# A nanobody against a bacterial acyl-CoA thioesterase

The surface that this nanobody covered on a bacterial acyl-CoA thioesterase comprised a helix near the C-terminus, the loops flanking it, a neighbouring strand and turn, and a little of the N-terminus. It mixed charged side chains with exposed hydrophobic ones.

Target sequence: MPQSRMFVHKIQIQLYHTDAAGILFYSRLFDLAFEAFNAFLQSLNISVAWIIRESDFLMPYVHAEADYLIPLKVGDEVVFHLKIERIGNSSFVVHYAVHLGDQTAATIKTVHVTIDKLGKHKIDLPEKLRQALESYFYLSES

Starting nanobody: QVQLVETGGGLVQPGGSLRLSCTASGFTFSRQLMTWYRQAPGKQRELVAVISSTGSFTNYTDSVRGRFTISRDNTKNMVYLQMNSLKPEDTAVYYCNVGRSDSWGQGTQVTVSS

Computed backbone of the complex, before any changes:
């Protein structure tokens, strides 16, 4: 049987992500996490564009949190490790570890729900989405 | 409402085998990823194995990989842990879980001792 996985996405911190001192502005971390999440969905053939344009569901955020451990500076090369922490009936929790070299510079968690696009009520995770998320469920505790 | 009942623990000699069973109720079992945890005396509970909702993939910690096999039967709402080549370090209370949830059963004691 195949083993569960980790999705990896690389980003360089650009000037427009930073404050006047060249330090990543705290809210921009969530923009970078969203970029990693979009790349993840694209790798599953469940892109954000497809969800919006073609699918019968939406997948809004209902919670986001971050811990800032090491300041990130313009020019830093970071690696996002994306894993699935929890999978519920109509929700899931994504965990991000942001690595600068061999150090963890930040962690992020986001909570998503699936809702019917027209009726705006919670629905069970679509089966293809559930199965794809399950292959990224992680064993290591944070 | 989630109920988890672990069975199959016992005393076994090093190198022996045990098969743990978990009966689950109070949720839609076939749509849930299932896990096994263990807790040795004086240690934190640790995740040791995971199985996807359909059983299409599994994963294990390095300490048990190749020795333990997680499986499930969605028609019976059961998850299993086949434990082979048992070592004294495997001595623990074993728990099944729904993903990474806070709902716990009583667990089943596994003791590996000569």
């Amino acid at each position: 049987m195949p083993q569960s996985r980790m999705f990896v996405h690389k980003i360089q911190i650009q000037l427009y992500h930073t404050d006047a001192a060249g330090i990543l502005f705290y809210s921009r971390l969530f923009d970078l996490a969203f970029e990693a999440f979009n790349a993840f969905l694209q790798s599953l053939n469940i892109s954000v564009a497809w969800i919006i344009r073609e699918s019968d569901f939406l997948m809004p955020y209902v919670h986001a949190e971050a811990d800032y451990l090491i300041p990130l500076k313009v020019g830093d090369e970071v690696v996002f490790h994306l894993k699935i922490e929890r999978i519920g009936n109509s929700s899931f929790v994504v965990h991000y570890a942001v690595h600068l070299g061999d150090q963890t510079a930040a962690t992020i968690k986001t909570v998503h729900v699936t809702i019917d696009k027209l009726g705006k009520h919670k629905i069970d995770l679509p089966e293809k989405l559930r199965q794809a998320l399950e292959s990224y469920f992680y064993l290591s505790e944070s | 409402q989630v109920q988890l009942v672990e069975t199959g623990g016992g005393l076994v000699q090093p190198g022996g085998s045990l098969r743990l069973s978990c009966t689950a109720s109070g949720f839609t079992f076939s749509r849930q990823l299932m896990t096994w945890y263990r807790q040795a005396p004086g240690k934190q509970r640790e995740l040791v194995a995971v199985i996807s909702s359909t059983g299409s993939f599994t994963n294990y910690t390095d300490s048990v990989r190749g020795r333990f096999t997680i499986s499930r039967d969605n028609t019976k709402n059961m998850v299993y842990l086949q434990m082979n080549s048992l070592k004294p370090e495997d001595t623990a209370v074993y728990y099944c879980n729904v993903g990474r949830s806070d709902s716990w059963g009583q667990g089943t004691q596994v003791t590996v001792s000569s």

All structures and binding effects described here were computed, and none was measured. Residues are numbered sequentially along each chain, not by an antibody scheme. Each step began from the best design so far, the baseline, and was compared with it.

Step 1. In the Phe57Trp variant, the predicted interaction with the target was strengthened. Both rings at this CDR2 position lay against target Ser4, Glu134 and Ser135, so no new partner explained the gain, though the broader indole may have covered the patch better. Trp57 entered the baseline.

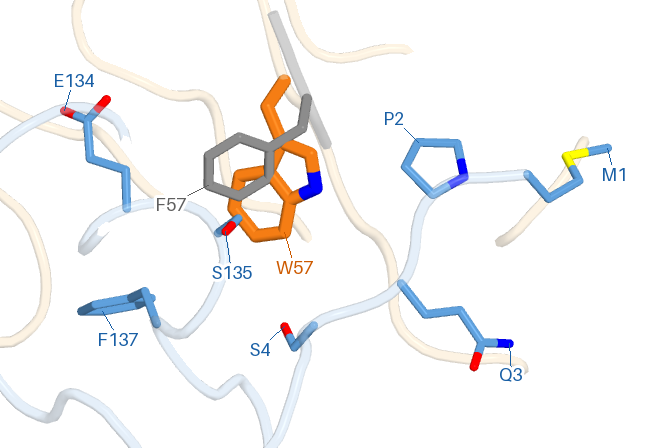
Phe57Trp near target Ser4, Glu134 and Ser135, with the old side chain gray, the new one orange and target residues blue. The close-ups each come from a single predicted structure, whose polar contacts are dashed; the text follows the consensus of the predictions, so the two can differ.

Step 2. The Asn59Gly variant, also in CDR2, looked like a far worse binder than the baseline in the model. Asn59 had hydrogen-bonded to target Ser4 and rested against Gln3 and Leu139, whereas glycine only grazed Leu139. The side chain probably served to bridge the target's two terminal segments, and it was retained.

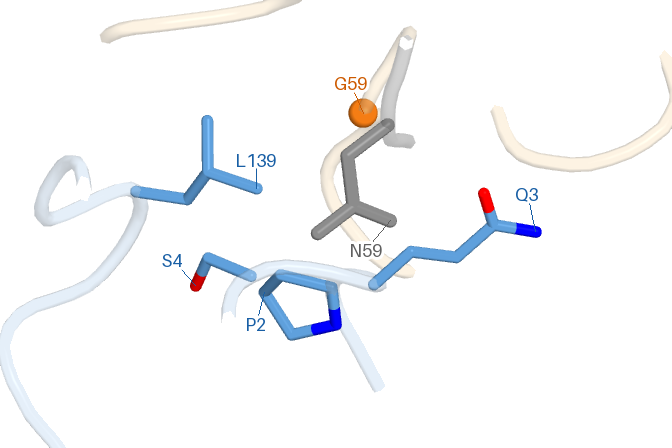
Asn59Gly beside target Gln3, Ser4 and Leu139.

Step 3. With Gln32Ile in CDR1, predicted affinity fell sharply. Gln32 had hydrogen-bonded to target Asn89, which isoleucine cannot do. The variant could not be placed reliably, so that explanation remained an inference, and the change was dropped.

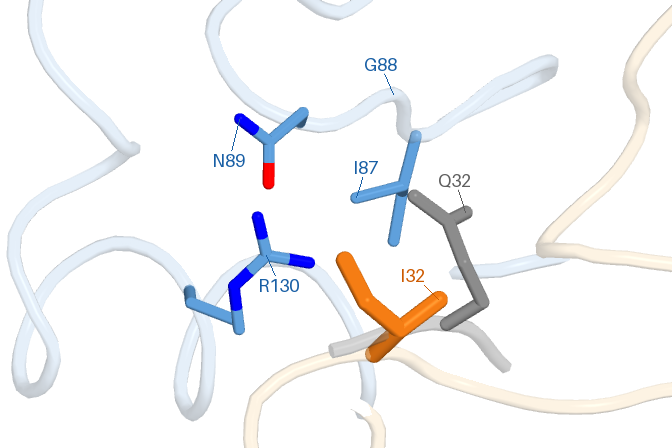
Gln32Ile with target Ile87, Gly88, Asn89 and Arg130.

Step 4. The computed verdict on Arg31His in CDR1, combined with Arg100Tyr and Ser101Trp in CDR3, was strongly detrimental. Arg31 had formed a salt bridge with target Asp124 and contacted Arg130. Binder Arg100 had hydrogen-bonded to the target backbone at Glu85 and Tyr138 while lying against Phe137 and Tyr138. Ser101 had hardly reached target Arg86. No dependable binding mode emerged; losing two well-connected arginines was a plausible cause, but no single change could be blamed. The baseline stood.

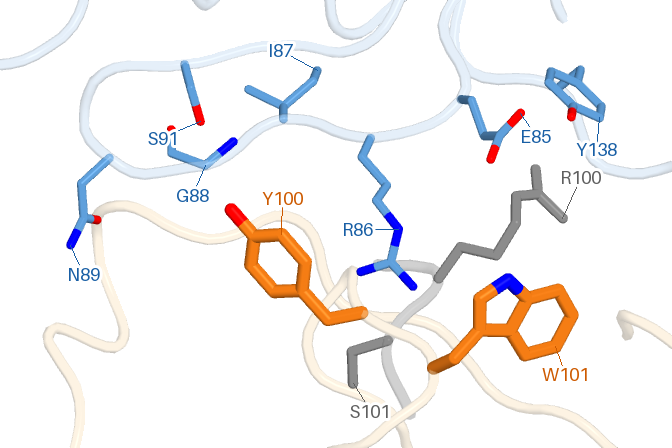
Arg100Tyr and Ser101Trp, laid onto the earlier design's pose, near target Glu85, Arg86 and Tyr138.

Step 5. In the variant carrying Gln32Leu, Ser52Gly and Ser101His, one in each CDR, the modelled interaction was greatly weakened. Leu32 skimmed the surface without the hydrogen bond to target Asn89, Gly52 gave up most of serine's contact with target Glu134, and His101 remained peripheral. Either loss could have mattered, and none of the three changes was kept.

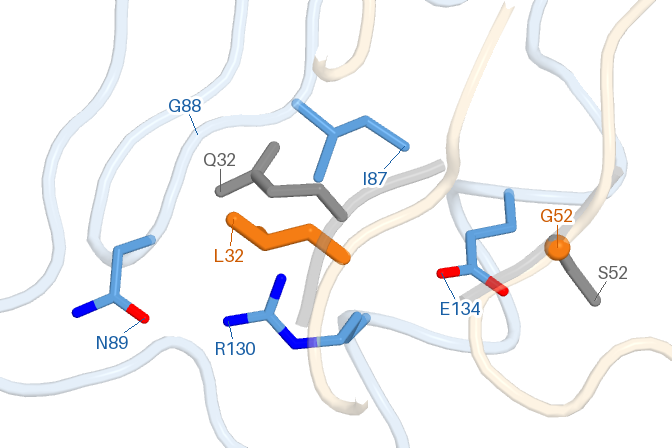
Gln32Leu and Ser52Gly with target Asn89, Arg130 and Glu134.

Step 6. The Ser52Asn variant was predicted to be a worse binder than the baseline. Asparagine still lay against target Glu134, but binder Trp57 left target Glu134 and Ser135 for Gln3 and the backbone of Pro2. The larger residue seemed to displace its CDR2 neighbour from the helix, and Ser52 stayed.

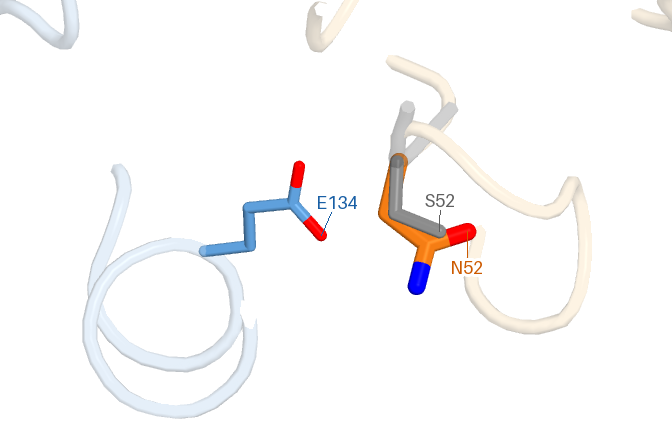
Ser52Asn next to target Glu134.

Step 7. The Gly99Arg variant's computed affinity decreased steeply. This CDR3 glycine had just brushed target Phe137, and with arginine the pose became uncertain. A long cation may have been hard to accommodate near target Arg86, though no contacts established this. The change was discarded.

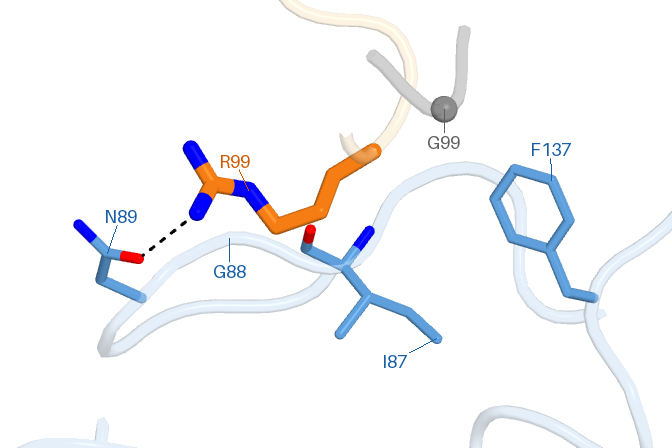
Gly99Arg near target Ile87, Gly88, Asn89 and Phe137.

Step 8. For Ser53Thr in CDR2, the predicted effect was detrimental. Serine had hydrogen-bonded to target Glu134 through both its side chain and its backbone. Threonine kept only the side-chain bond, perhaps because its branching shifted the loop. Added packing of binder Arg31 against target Asp124 did not make up the difference, and the baseline was unchanged.

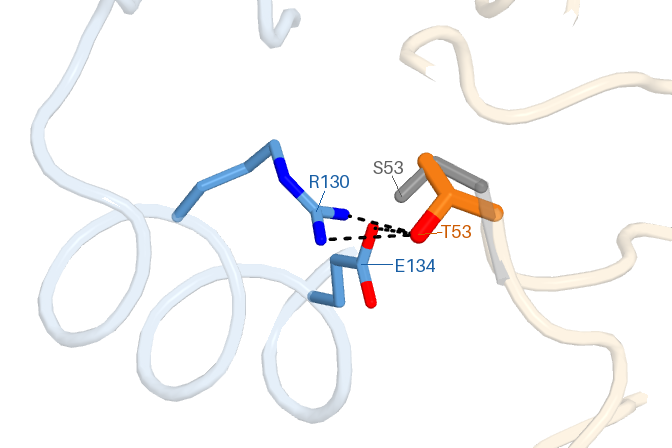
Ser53Thr beside target Arg130 and Glu134.

Step 9. With Gln32Leu alone, the predicted interaction was much weakened. Like isoleucine, leucine removed the amide that had bonded to target Asn89 and left no trustworthy pose. It was therefore damaging even without its companions from step 5, and was rejected.

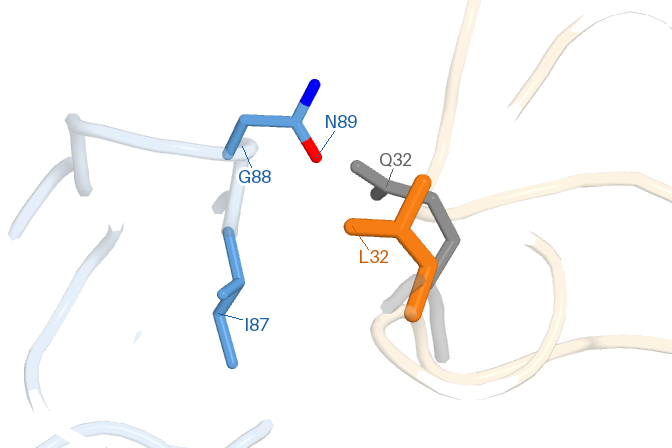
Gln32Leu with target Ile87, Gly88 and Asn89.

Step 10. The variant combining Gln32Arg, Gly99Asp and Ser101Thr looked like a better binder than the baseline in the model. In CDR1, Arg32 exchanged the bond to target Asn89 for one to the Ile87 backbone and settled against Gly88. In CDR3, Asp99 formed a salt bridge with target Arg86 and packed against it and Phe137, although binder Arg100 lost its backbone hydrogen bond to that arginine. Thr101, like serine, made little contact. The new polar links along the target strand were the likely benefit, but their contributions were not separated. All three changes were carried forward.

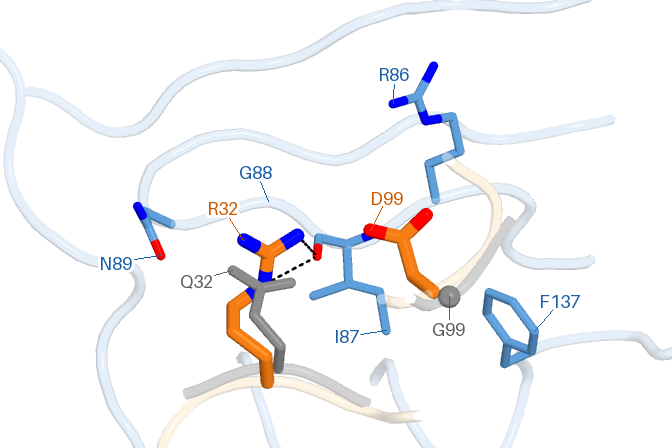
Gln32Arg and Gly99Asp with target Arg86, Ile87, Gly88 and Phe137.

Step 11. The Leu33Tyr variant's expected affinity dropped markedly. This CDR1 leucine had sat against target Glu134 and Phe137, and tyrosine yielded no convincing complex. Its longer, rigid ring may not have fitted that space. Leu33 was retained.

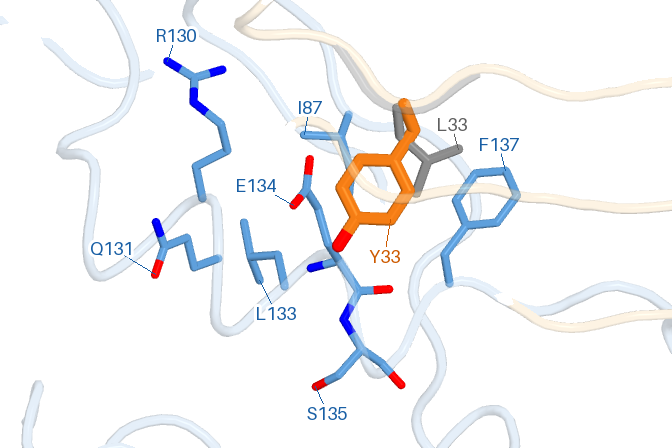
Leu33Tyr, laid onto the earlier design's pose, among target Arg130, Leu133, Glu134 and Phe137.

Step 12. The computed verdict on Ser53His was beneficial. Histidine preserved both of serine's hydrogen bonds to target Glu134, added one to Glu127, and packed against Arg130 and Glu134. CDR1 also adjusted: binder Arg31 lost a salt bridge to target Glu127 and a bond to the Leu125 backbone, and binder Arg32 replaced it as the positive charge close to target Arg130. The imidazole's wider reach along the helix apparently outweighed those losses, and His53 joined the baseline.

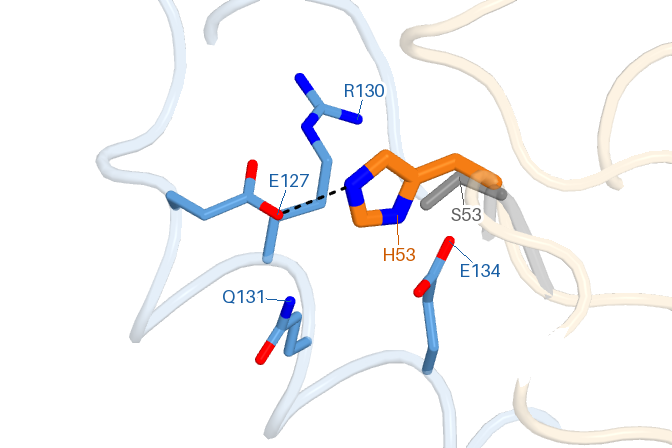
Ser53His with target Glu127, Arg130, Gln131 and Glu134.

Step 13. In the His53Arg variant, the modelled interaction was severely weakened. Arginine made salt bridges with target Glu127 and Glu134, but lost histidine's packing against Glu134 and brought a positive charge beside target Arg130. Repulsion and a poorer fit probably cost more than the exposed salt bridges returned, and histidine stayed.

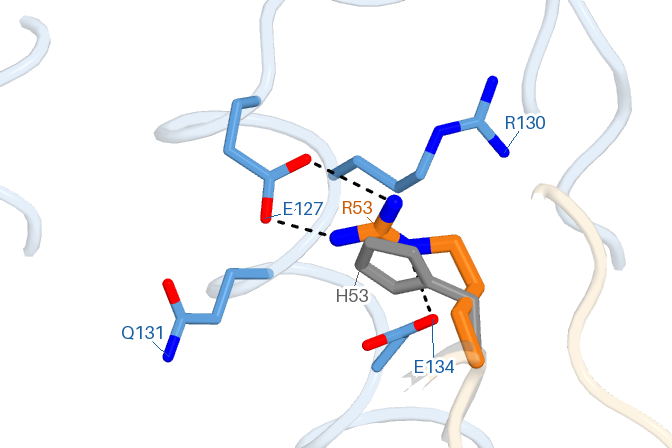
His53Arg with target Glu127, Arg130, Gln131 and Glu134.

Step 14. The variant with His53Ser, Asp99Asn and Thr101Gly was predicted to bind far worse than the baseline. Ser53 hydrogen-bonded to target Arg130 and Glu134 but lacked the ring's packing and its link to Glu127. Asn99 gained a bond to the target Ile87 backbone while forfeiting the Arg86 salt bridge, and Gly101 remained marginal. Elsewhere, binder Arg100 gained contact with target Glu85, and binder Asn59 lost its bond to target Ser4. Several losses may have added up, and the whole set was dropped.

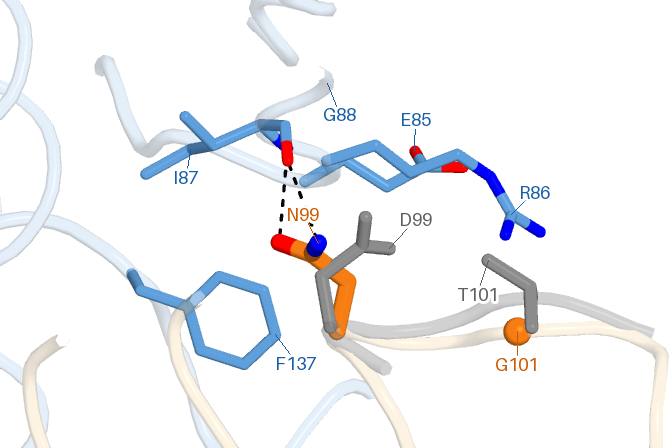
Asp99Asn and Thr101Gly near target Glu85, Arg86, Ile87 and Phe137.

Step 15. With Arg32Val, predicted affinity decreased greatly. Valine's side chain could not reproduce arginine's hydrogen bond to the target Ile87 backbone, and its placement was unreliable. The result echoed isoleucine and leucine, suggesting that this position needed a long side chain with a polar tip. Arg32 was kept.

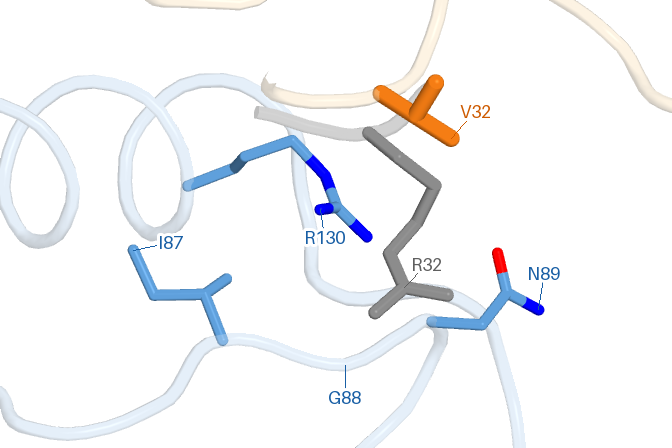
Arg32Val with target Ile87, Gly88, Asn89 and Arg130.

The best design was the one from step 12, carrying Gln32Arg, Ser53His, Phe57Trp, Gly99Asp and Ser101Thr. It was predicted to bind far better than the starting nanobody, with a confidently modelled interface.

Final nanobody: QVQLVETGGGLVQPGGSLRLSCTASGFTFSRRLMTWYRQAPGKQRELVAVISHTGSWTNYTDSVRGRFTISRDNTKNMVYLQMNSLKPEDTAVYYCNVDRTDSWGQGTQVTVSS

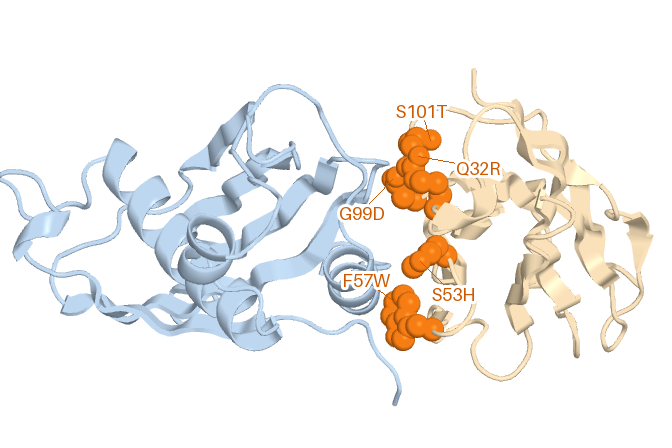
The whole final complex, with the target pale blue, the binder pale orange and side chains that differ from the start as orange spheres.

Along the target's strand, the predictions favored polar side chains. Binder position 32 suited a long hydrogen-bond donor, and Arg32 improved the design in company with Asp99, which faced target Arg86, and the peripheral Thr101. Along the helix, they favored histidine at binder position 53, spanning target Glu127 and Glu134, with a small serine at 52 and tryptophan at 57.

They also favored keeping binder Leu33 against target Phe137 and binder Asn59 between target Ser4 and Leu139. Binder Arg31 and Arg100 appeared to be anchors, though they were only changed together. Binder Thr35, Leu47, Val50 and Thr61 completed the cover over target Phe137 and Leu139 but were never varied. The binder choices to avoid, on these predictions, were aliphatic residues at 32, tyrosine at 33, asparagine at 52, threonine or arginine at 53, glycine at 59 and arginine at 99.